# Shaping a minibinder for a lipocalin-like protein

The target is a lipocalin-like domain-containing protein from Rhodobacterales.

Target sequence, possibly a single domain: MAIRSGGTDQPTAGSLTGSWTGRYDYANPADGEPVAFDAVLTQTGPTLRGETVETNTFCDSAGDTLMAVLSGTRRGGSVRFLKTYTDFDTNSRPTYEGEVNATATRITGRWYFPDAPHVHGTFLMARTRSAAVRRPAEAAAVIDA

Starting 80-residue minibinder: MDLEQVRRDAPELAADPGNMEILAEIFERVAEEDVDDELQRELTRETARRLHENGAPGKVIHIAKFFLDQAIAYERRRRQ

Folding the sequences together gives this model.
């Protein structure tokens, strides 16, 4: 009994390993302003790891930036990872769930806290590419889109 | 790990006395109880719900979660 689809599965996107820039925002703009971050991702098979740096908007004593590590998985065009800020030891961390575009140059999705359902939003990540450097308006559109 | 640190480091959170009353009650429980991972998740839900009901924007609730996690981590270290 064949339970597999007979058609083409999702396109195989390239590795997510590399440098990325991103932004997360709150679903309701009144809840907070978007926060830009830089990321470095490493993909090994289905395993996804990473590090991020973002502006510290949370705690004056933590300095100008917050660093986090990402730990999760990629399955086809979908990613799911937990984000753990290095200044905190917690088992309740924001979860990021997203979709990878066909060329593996953009990731878009949502973030949320499982234990704080009113705190959630969306995110976008794009590779740090030379085309973005040459066309600032296009780079901004890529980050914002 | 106490309310004075919240007042110094997180003025947006501390600007609303109702938020600080909520945190005071939660931090007192953290100091009195042995908070395991399950209780930490429950305290996070309670804190987020009460702050939301008090009108706190999502960013402020996000900030409050960081301070709650820090308070719990501090108490765990003290207790071994």
């Amino acid at each position: 009994m064949a339970i597999r689809s007979g058609g083409t599965d999702q396109p195989t996107a390239g590795s997510l390993t590399g440098s990325w820039t991103g932004r997360y925002d709150y679903a309701n703009p009144a809840d907070g302003e978007p926060v830009a971050f830089d990321a470095v991702l490493t993909q090994t098979g289905p395993t996804l790891r990473g590090e991020t740096v973002e502006t510290n908007t949370f705690c004056d004593s933590a300095g100008d930036t917050l660093m986090a590590v990402l730990s999760g998985t990629r399955r086809g065009g979908s990613v799911r990872f937990l984000k753990t800020y290095t200044d905190f030891d917690t088992n309740s961390r924001p979860t990021y769930e997203g979709e990878v575009n066909a060329t593996a140059t953009r990731i878009t999705g949502r973030w949320y806290f499982p234990d704080a359902p009113h705190v959630h939003g969306t995110f976008l990540m794009a590779r740090t590419r030379s085309a973005a450097v040459r066309r600032p308006a296009e780079a901004a559109a890529v980050i914002d889109a | 790990m106490d309310l004075e640190q919240v007042r110094r480091d997180a003025p947006e959170l501390a600007a609303d006395p109702g938020n600080m009353e909520i945190l005071a009650e939660i931090f007192e429980r953290v100091a009195e109880e042995d908070v395991d991972d399950e209780l930490q998740r429950e305290l996070t839900r309670e804190t987020a719900r009460r702050l939301h009901e008090n009108g706190a924007p999502g960013k402020v609730i996000h900030i409050a979660k960081f301070f709650l996690d820090q308070a719990i981590a501090y108490e765990r270290r003290r207790r071994q």

The site consists mostly of loops, where the target's aromatic Phe58, Phe88 and Phe113 mix with acidic Asp31 and Asp115. All structures and binding outcomes here are predictions, with no affinity measurements behind them. Each variant is made from, and compared with, the best design so far, called the incumbent.

## F66E and D69L

Problem: Could F66E with D69L cost the binder some grip?

Solution: Yes, the predicted grip loosens sharply. On binder helix 5, Phe66 rests against target Phe58, Tyr85 and Phe88, while Asp69 hydrogen-bonds to target Thr90. No reliable pose emerges. Putting charge among aromatics or removing that bond could each be responsible.

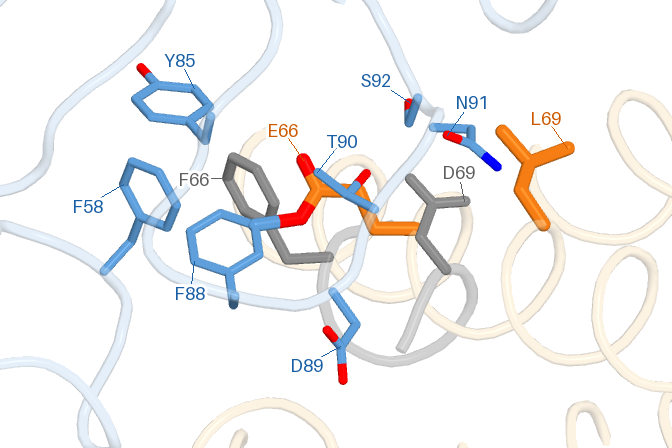
F66E and D69L near target Phe58, Phe88 and Thr90, with old side chains gray, new ones orange and target residues blue. Each close-up shows one of several predicted models, with close polar atoms joined by dashes; the text goes by what most predictions agree on, which may be fewer bonds.

## H52K and I63F

Problem: Should we expect H52K with I63F to keep, gain or lose binding?

Solution: It likely loses a great deal. Binder His52, on helix 4, touches target His118, and Ile63, on helix 5, touches target Phe58. The variant cannot be placed confidently, so neither the added charge nor the added bulk can be singled out.

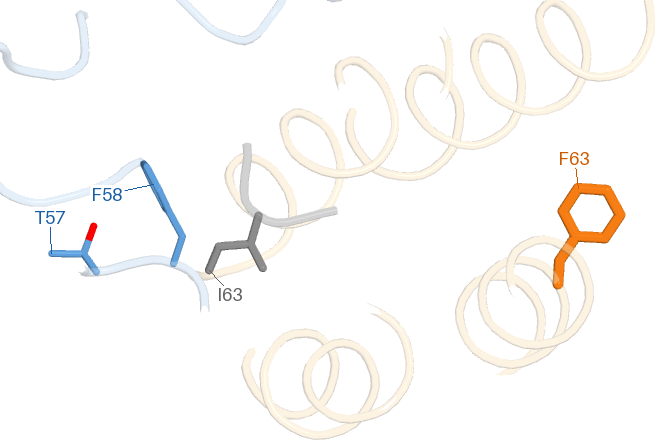
I63F laid onto the incumbent's pose, beside target Thr57 and Phe58.

## K59F

Problem: In which direction, if any, does K59F move binding?

Solution: Steeply downward, by prediction. Lys59, early in binder helix 5, lies against target Tyr26 and Thr57 and shares a backbone hydrogen bond with Asp31. No convincing complex remains; perhaps a rigid ring cannot follow lysine's flexible path.

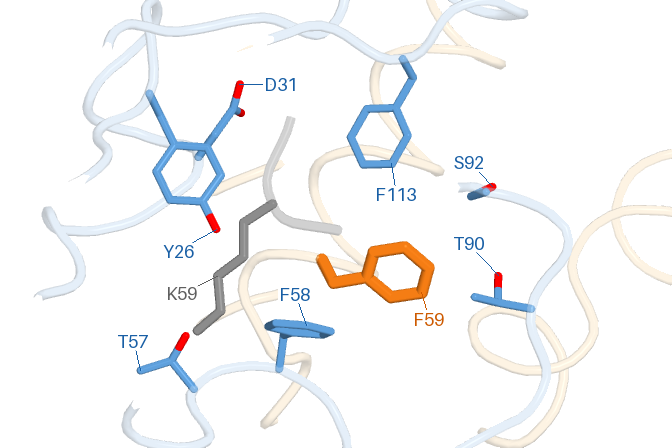
K59F with target Tyr26, Asp31 and Thr57.

## P11D and H62M

Problem: Does P11D with H62M make a stronger binder than the incumbent, or a weaker one?

Solution: A far weaker one is predicted, with no dependable pose. Pro11, on binder helix 2, only grazes target Asp60. His62, on helix 5, hydrogen-bonds to target Tyr26 and meets Phe58, Phe113 and Val119. That makes H62M the likelier culprit, though it is not isolated.

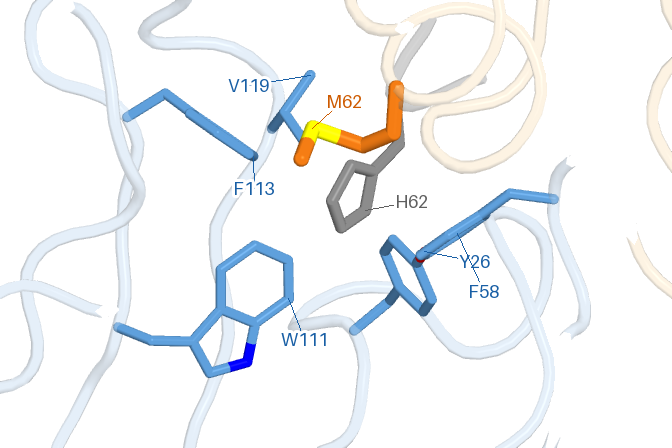
H62M overlaid on the earlier pose, among target Tyr26, Phe58 and Phe113.

## D69Q

Problem: What happens to binding with D69Q?

Solution: It likely falls sharply, and the binder's placement becomes uncertain. Glutamine is longer than aspartate and neutral, so it may fail to reproduce the hydrogen bond to target Thr90.

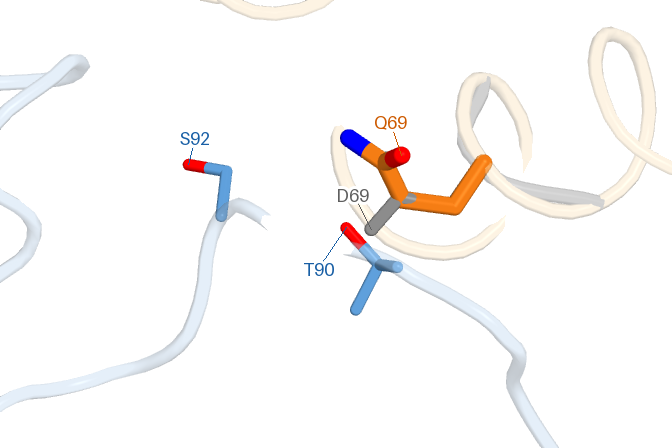
D69Q on the incumbent's pose, near target Thr90 and Ser92.

## K59D

Problem: Could K59D loosen the binder's hold?

Solution: Yes, the computed hold weakens greatly, leaving no trustworthy pose. Aspartate may be too short to lie along target Tyr26 and Thr57, and its charge may repel target Asp31.

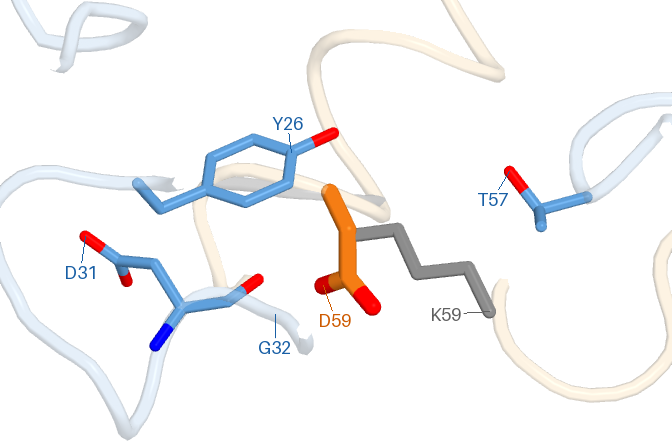
K59D on the earlier pose, beside target Tyr26, Asp31 and Thr57.

## F66M and Q70M

Problem: Is F66M with Q70M expected to keep, gain or lose binding?

Solution: It likely gains, and becomes the incumbent. On binder helix 5, Met66 retains target Phe58, Tyr85 and Phe88, while Met70 keeps glutamine's contact with target Phe88 and adds Asp89. Flexible, nonpolar methionines may mould well around these rings, though the credit cannot be divided.

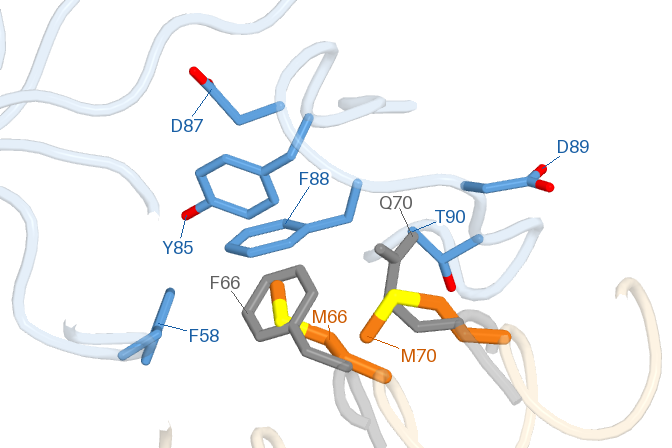
F66M and Q70M against target Phe58, Tyr85, Phe88 and Asp89.

## G58K and M66W

Problem: Which way does binding move with G58K and M66W?

Solution: Far downward in the model, with no credible placement. Binder Gly58 opens helix 5, its backbone hydrogen-bonded to target Asp31, while Met66 sits among target aromatics. Both swaps add bulk where room may be scarce.

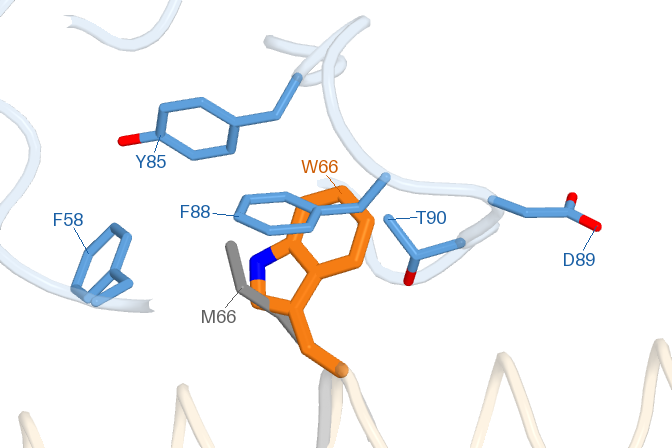
M66W laid onto the incumbent's pose, near target Phe58, Tyr85 and Phe88.

## H52Q and M66W

Problem: Is the H52Q, M66W variant stronger or weaker than the incumbent?

Solution: Much weaker, as computed. Binder Gln52 keeps target His118 and adds a hydrogen bond to it. Trp66 retains methionine's partners and also reaches target Leu66 and Thr90, while binder Met70 loses target Asp89. These contacts hardly explain the drop, although both variants carrying Trp66 fare badly.

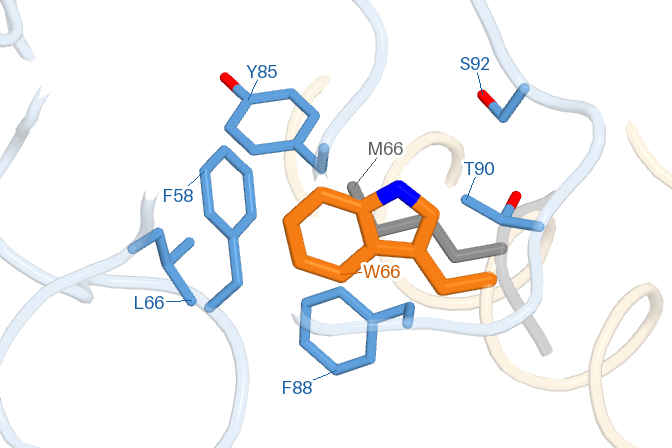
M66W among target Phe58, Leu66, Tyr85, Phe88 and Thr90.

## H62M and I63F

Problem: What becomes of binding with H62M and I63F?

Solution: It likely drops a long way. Binder Met62 adds target Tyr26 and Trp111 to histidine's partners, and Phe63 extends beyond target Phe58 to Cys59 and Phe88. Yet Asp9, on binder helix 1, loses a hydrogen bond to target Ser61. The new packing may come at the expense of fit elsewhere.

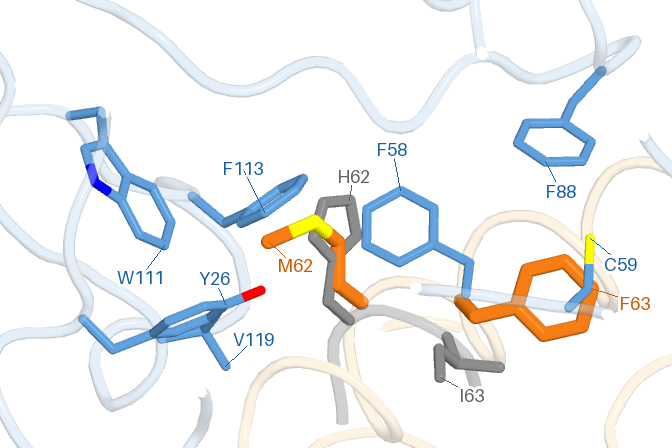
H62M and I63F with target Tyr26, Phe58, Cys59 and Trp111.

## I63W and M66L

Problem: Could I63W with M66L cost some grip?

Solution: Yes, the modelled grip loosens. Binder Trp63, like isoleucine, meets only target Phe58. Leu66 keeps target Phe88 and gains Thr90 but gives up Phe58 and Tyr85, suggesting that branched leucine lacks methionine's reach, or that the tryptophan displaces it.

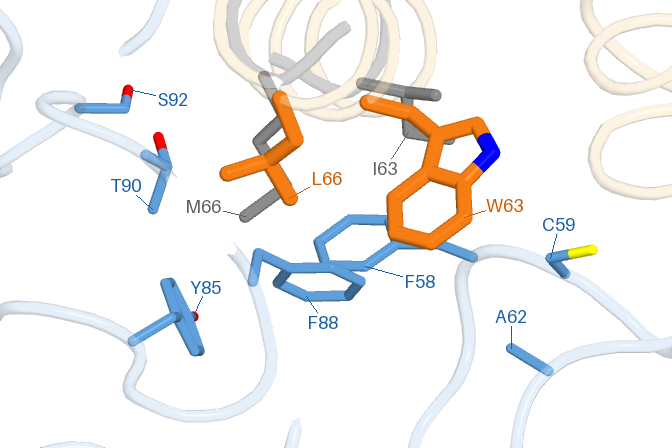
I63W and M66L near target Phe58, Tyr85 and Phe88.

## H52F and G58A

Problem: Would you expect H52F with G58A to keep, gain or lose binding?

Solution: A gain is likely, and both swaps carry forward. Binder Phe52 leans on target His118 as histidine does. Ala58 preserves the backbone bond to target Asp31 and now nestles against Tyr26 and Asp31. Its methyl group may fill a small gap, and alanine also favors helices more than glycine does.

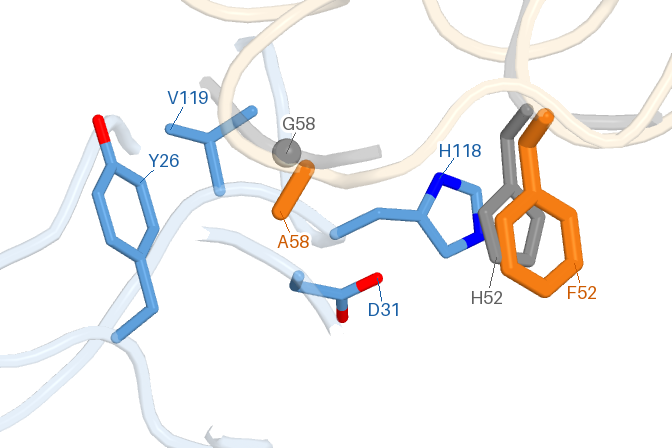
H52F and G58A with target Tyr26, Asp31 and His118.

## F52R and H62E

Problem: In which direction do F52R and H62E take binding?

Solution: Sharply downward, by prediction, with no settled pose. In this incumbent, His62 hydrogen-bonds to target Tyr26 amid Phe58, Trp111, Phe113 and Val119. Burying glutamate there is probably costly, though arginine beside target His118 may contribute.

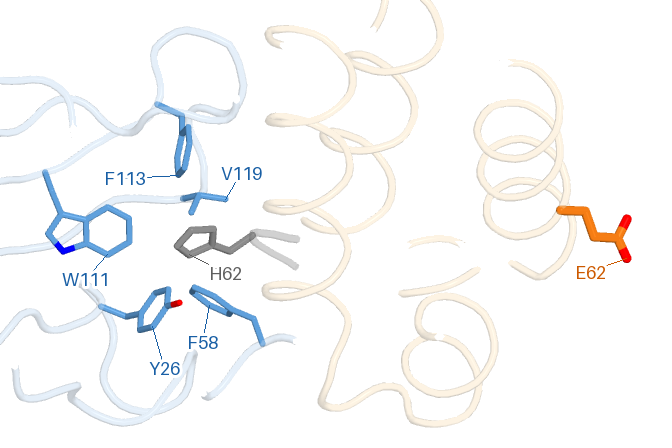
H62E on the earlier pose, among target Tyr26, Phe58, Trp111 and Phe113.

## A48G

Problem: Does A48G give a stronger binder or a weaker one?

Solution: A much weaker one is expected, and its position is unresolved. Ala48, on binder helix 4, touches target Ala116. Removing its methyl group probably sacrifices that contact and may destabilize the helix.

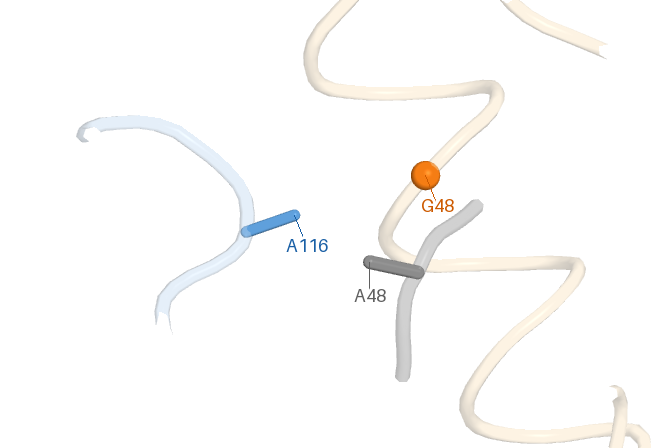
A48G opposite target Ala116.

## K65W

Problem: What does K65W do to binding?

Solution: It likely goes down. Lys65, on binder helix 5, touches target Phe113 and forms a salt bridge with Asp115. Tryptophan trades the bridge for contact with target Ala116 and Val119, but binder Ala48 loses target Ala116. The large ring may be nudging helix 4 away.

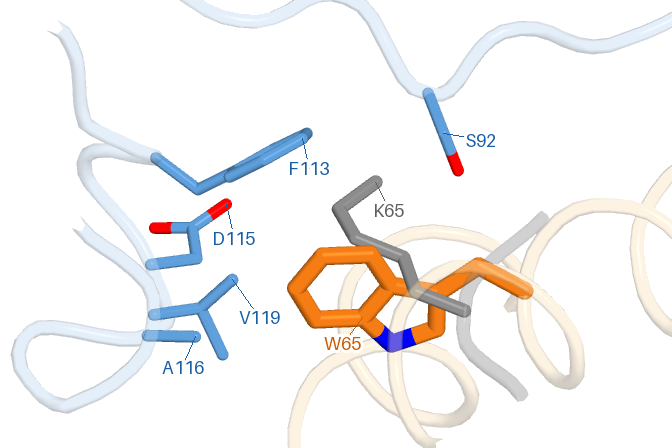
K65W beside target Phe113, Asp115, Ala116 and Val119.

## F52H

Problem: Could the reversal F52H cost the binder any grip?

Solution: No, the predicted grip stays about the same, and the incumbent keeps Phe52. Either ring rests on target His118, which points to G58A as the source of the earlier paired gain.

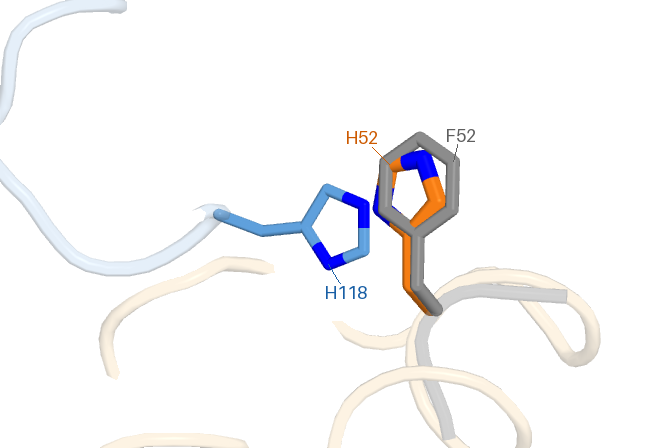
F52H against target His118.

## K65M

Problem: Is K65M expected to keep, gain or lose binding?

Solution: It likely gains, giving a new incumbent. Binder Met65 keeps target Phe113 and adds Ala116. The salt bridge disappears, as does the hydrogen bond from binder His62 to target Tyr26. Unlike tryptophan, methionine leaves binder Ala48 in contact, so slender nonpolar packing seems to outweigh these losses.

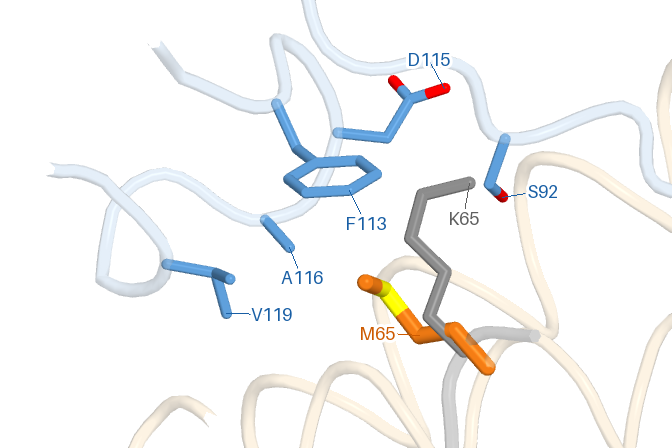
K65M beside target Phe113, Asp115 and Ala116.

## T44M and K59L

Problem: Which way, if any, do T44M and K59L shift binding?

Solution: Far downward, as modelled. On binder helix 4, position 44 merely brushes target Asp115 before and Ser92 after. Binder Leu59 keeps target Tyr26 and Asp31 and gains Phe58, but loses lysine's packing and hydrogen bond with target Thr57. That loss plausibly matters, given the other swaps at 59.

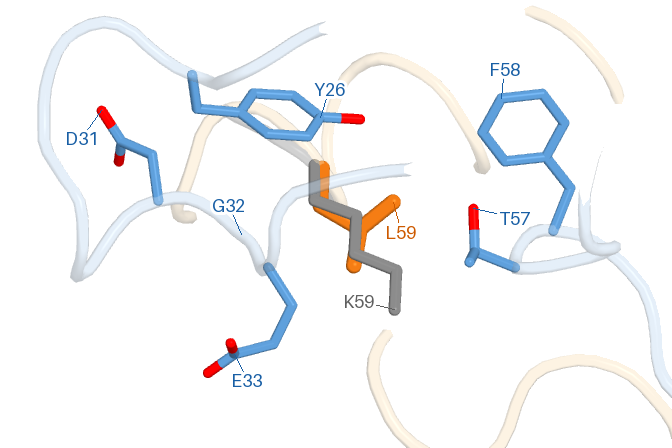
K59L near target Tyr26, Asp31, Thr57 and Phe58.

## What this target wants

The best design carries H52F, G58A, K65M, F66M and Q70M, and is predicted to bind far better than the start.

Final sequence: MDLEQVRRDAPELAADPGNMEILAEIFERVAEEDVDDELQRELTRETARRLFENGAPAKVIHIAMMFLDMAIAYERRRRQ

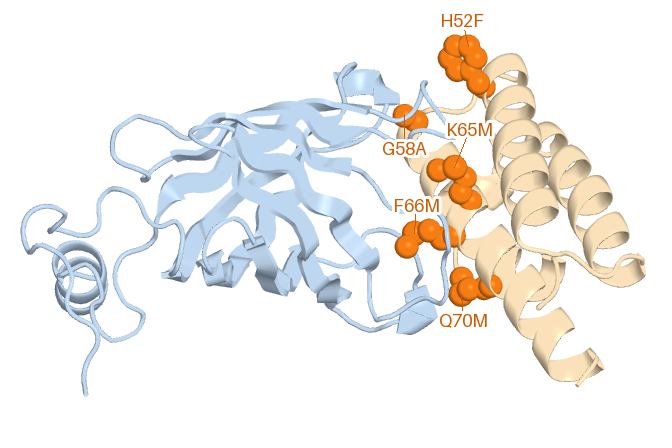
The final complex, target pale blue and binder pale orange, with side chains that differ from the start as orange spheres.

The predictions favor an interface carried by binder helix 5, with flexible methionines against the target's aromatics: Met65 at target Phe113, and Met66 and Met70, tested together, around target Phe88. Alanine suits binder positions 48 and 58, apparently filling spaces that glycine leaves open, while 52 accepts histidine or phenylalanine.

They also favor keeping binder Lys59 and Asp69 for their hydrogen bonds to target loops and, on evidence from paired swaps only, His62 and Ile63 against target Phe58. They disfavor tryptophan at 65, as well as variants that put larger rings at 63 or 66 or acids at 62 or 66. Against this target, a side chain that touches more does not necessarily fit better.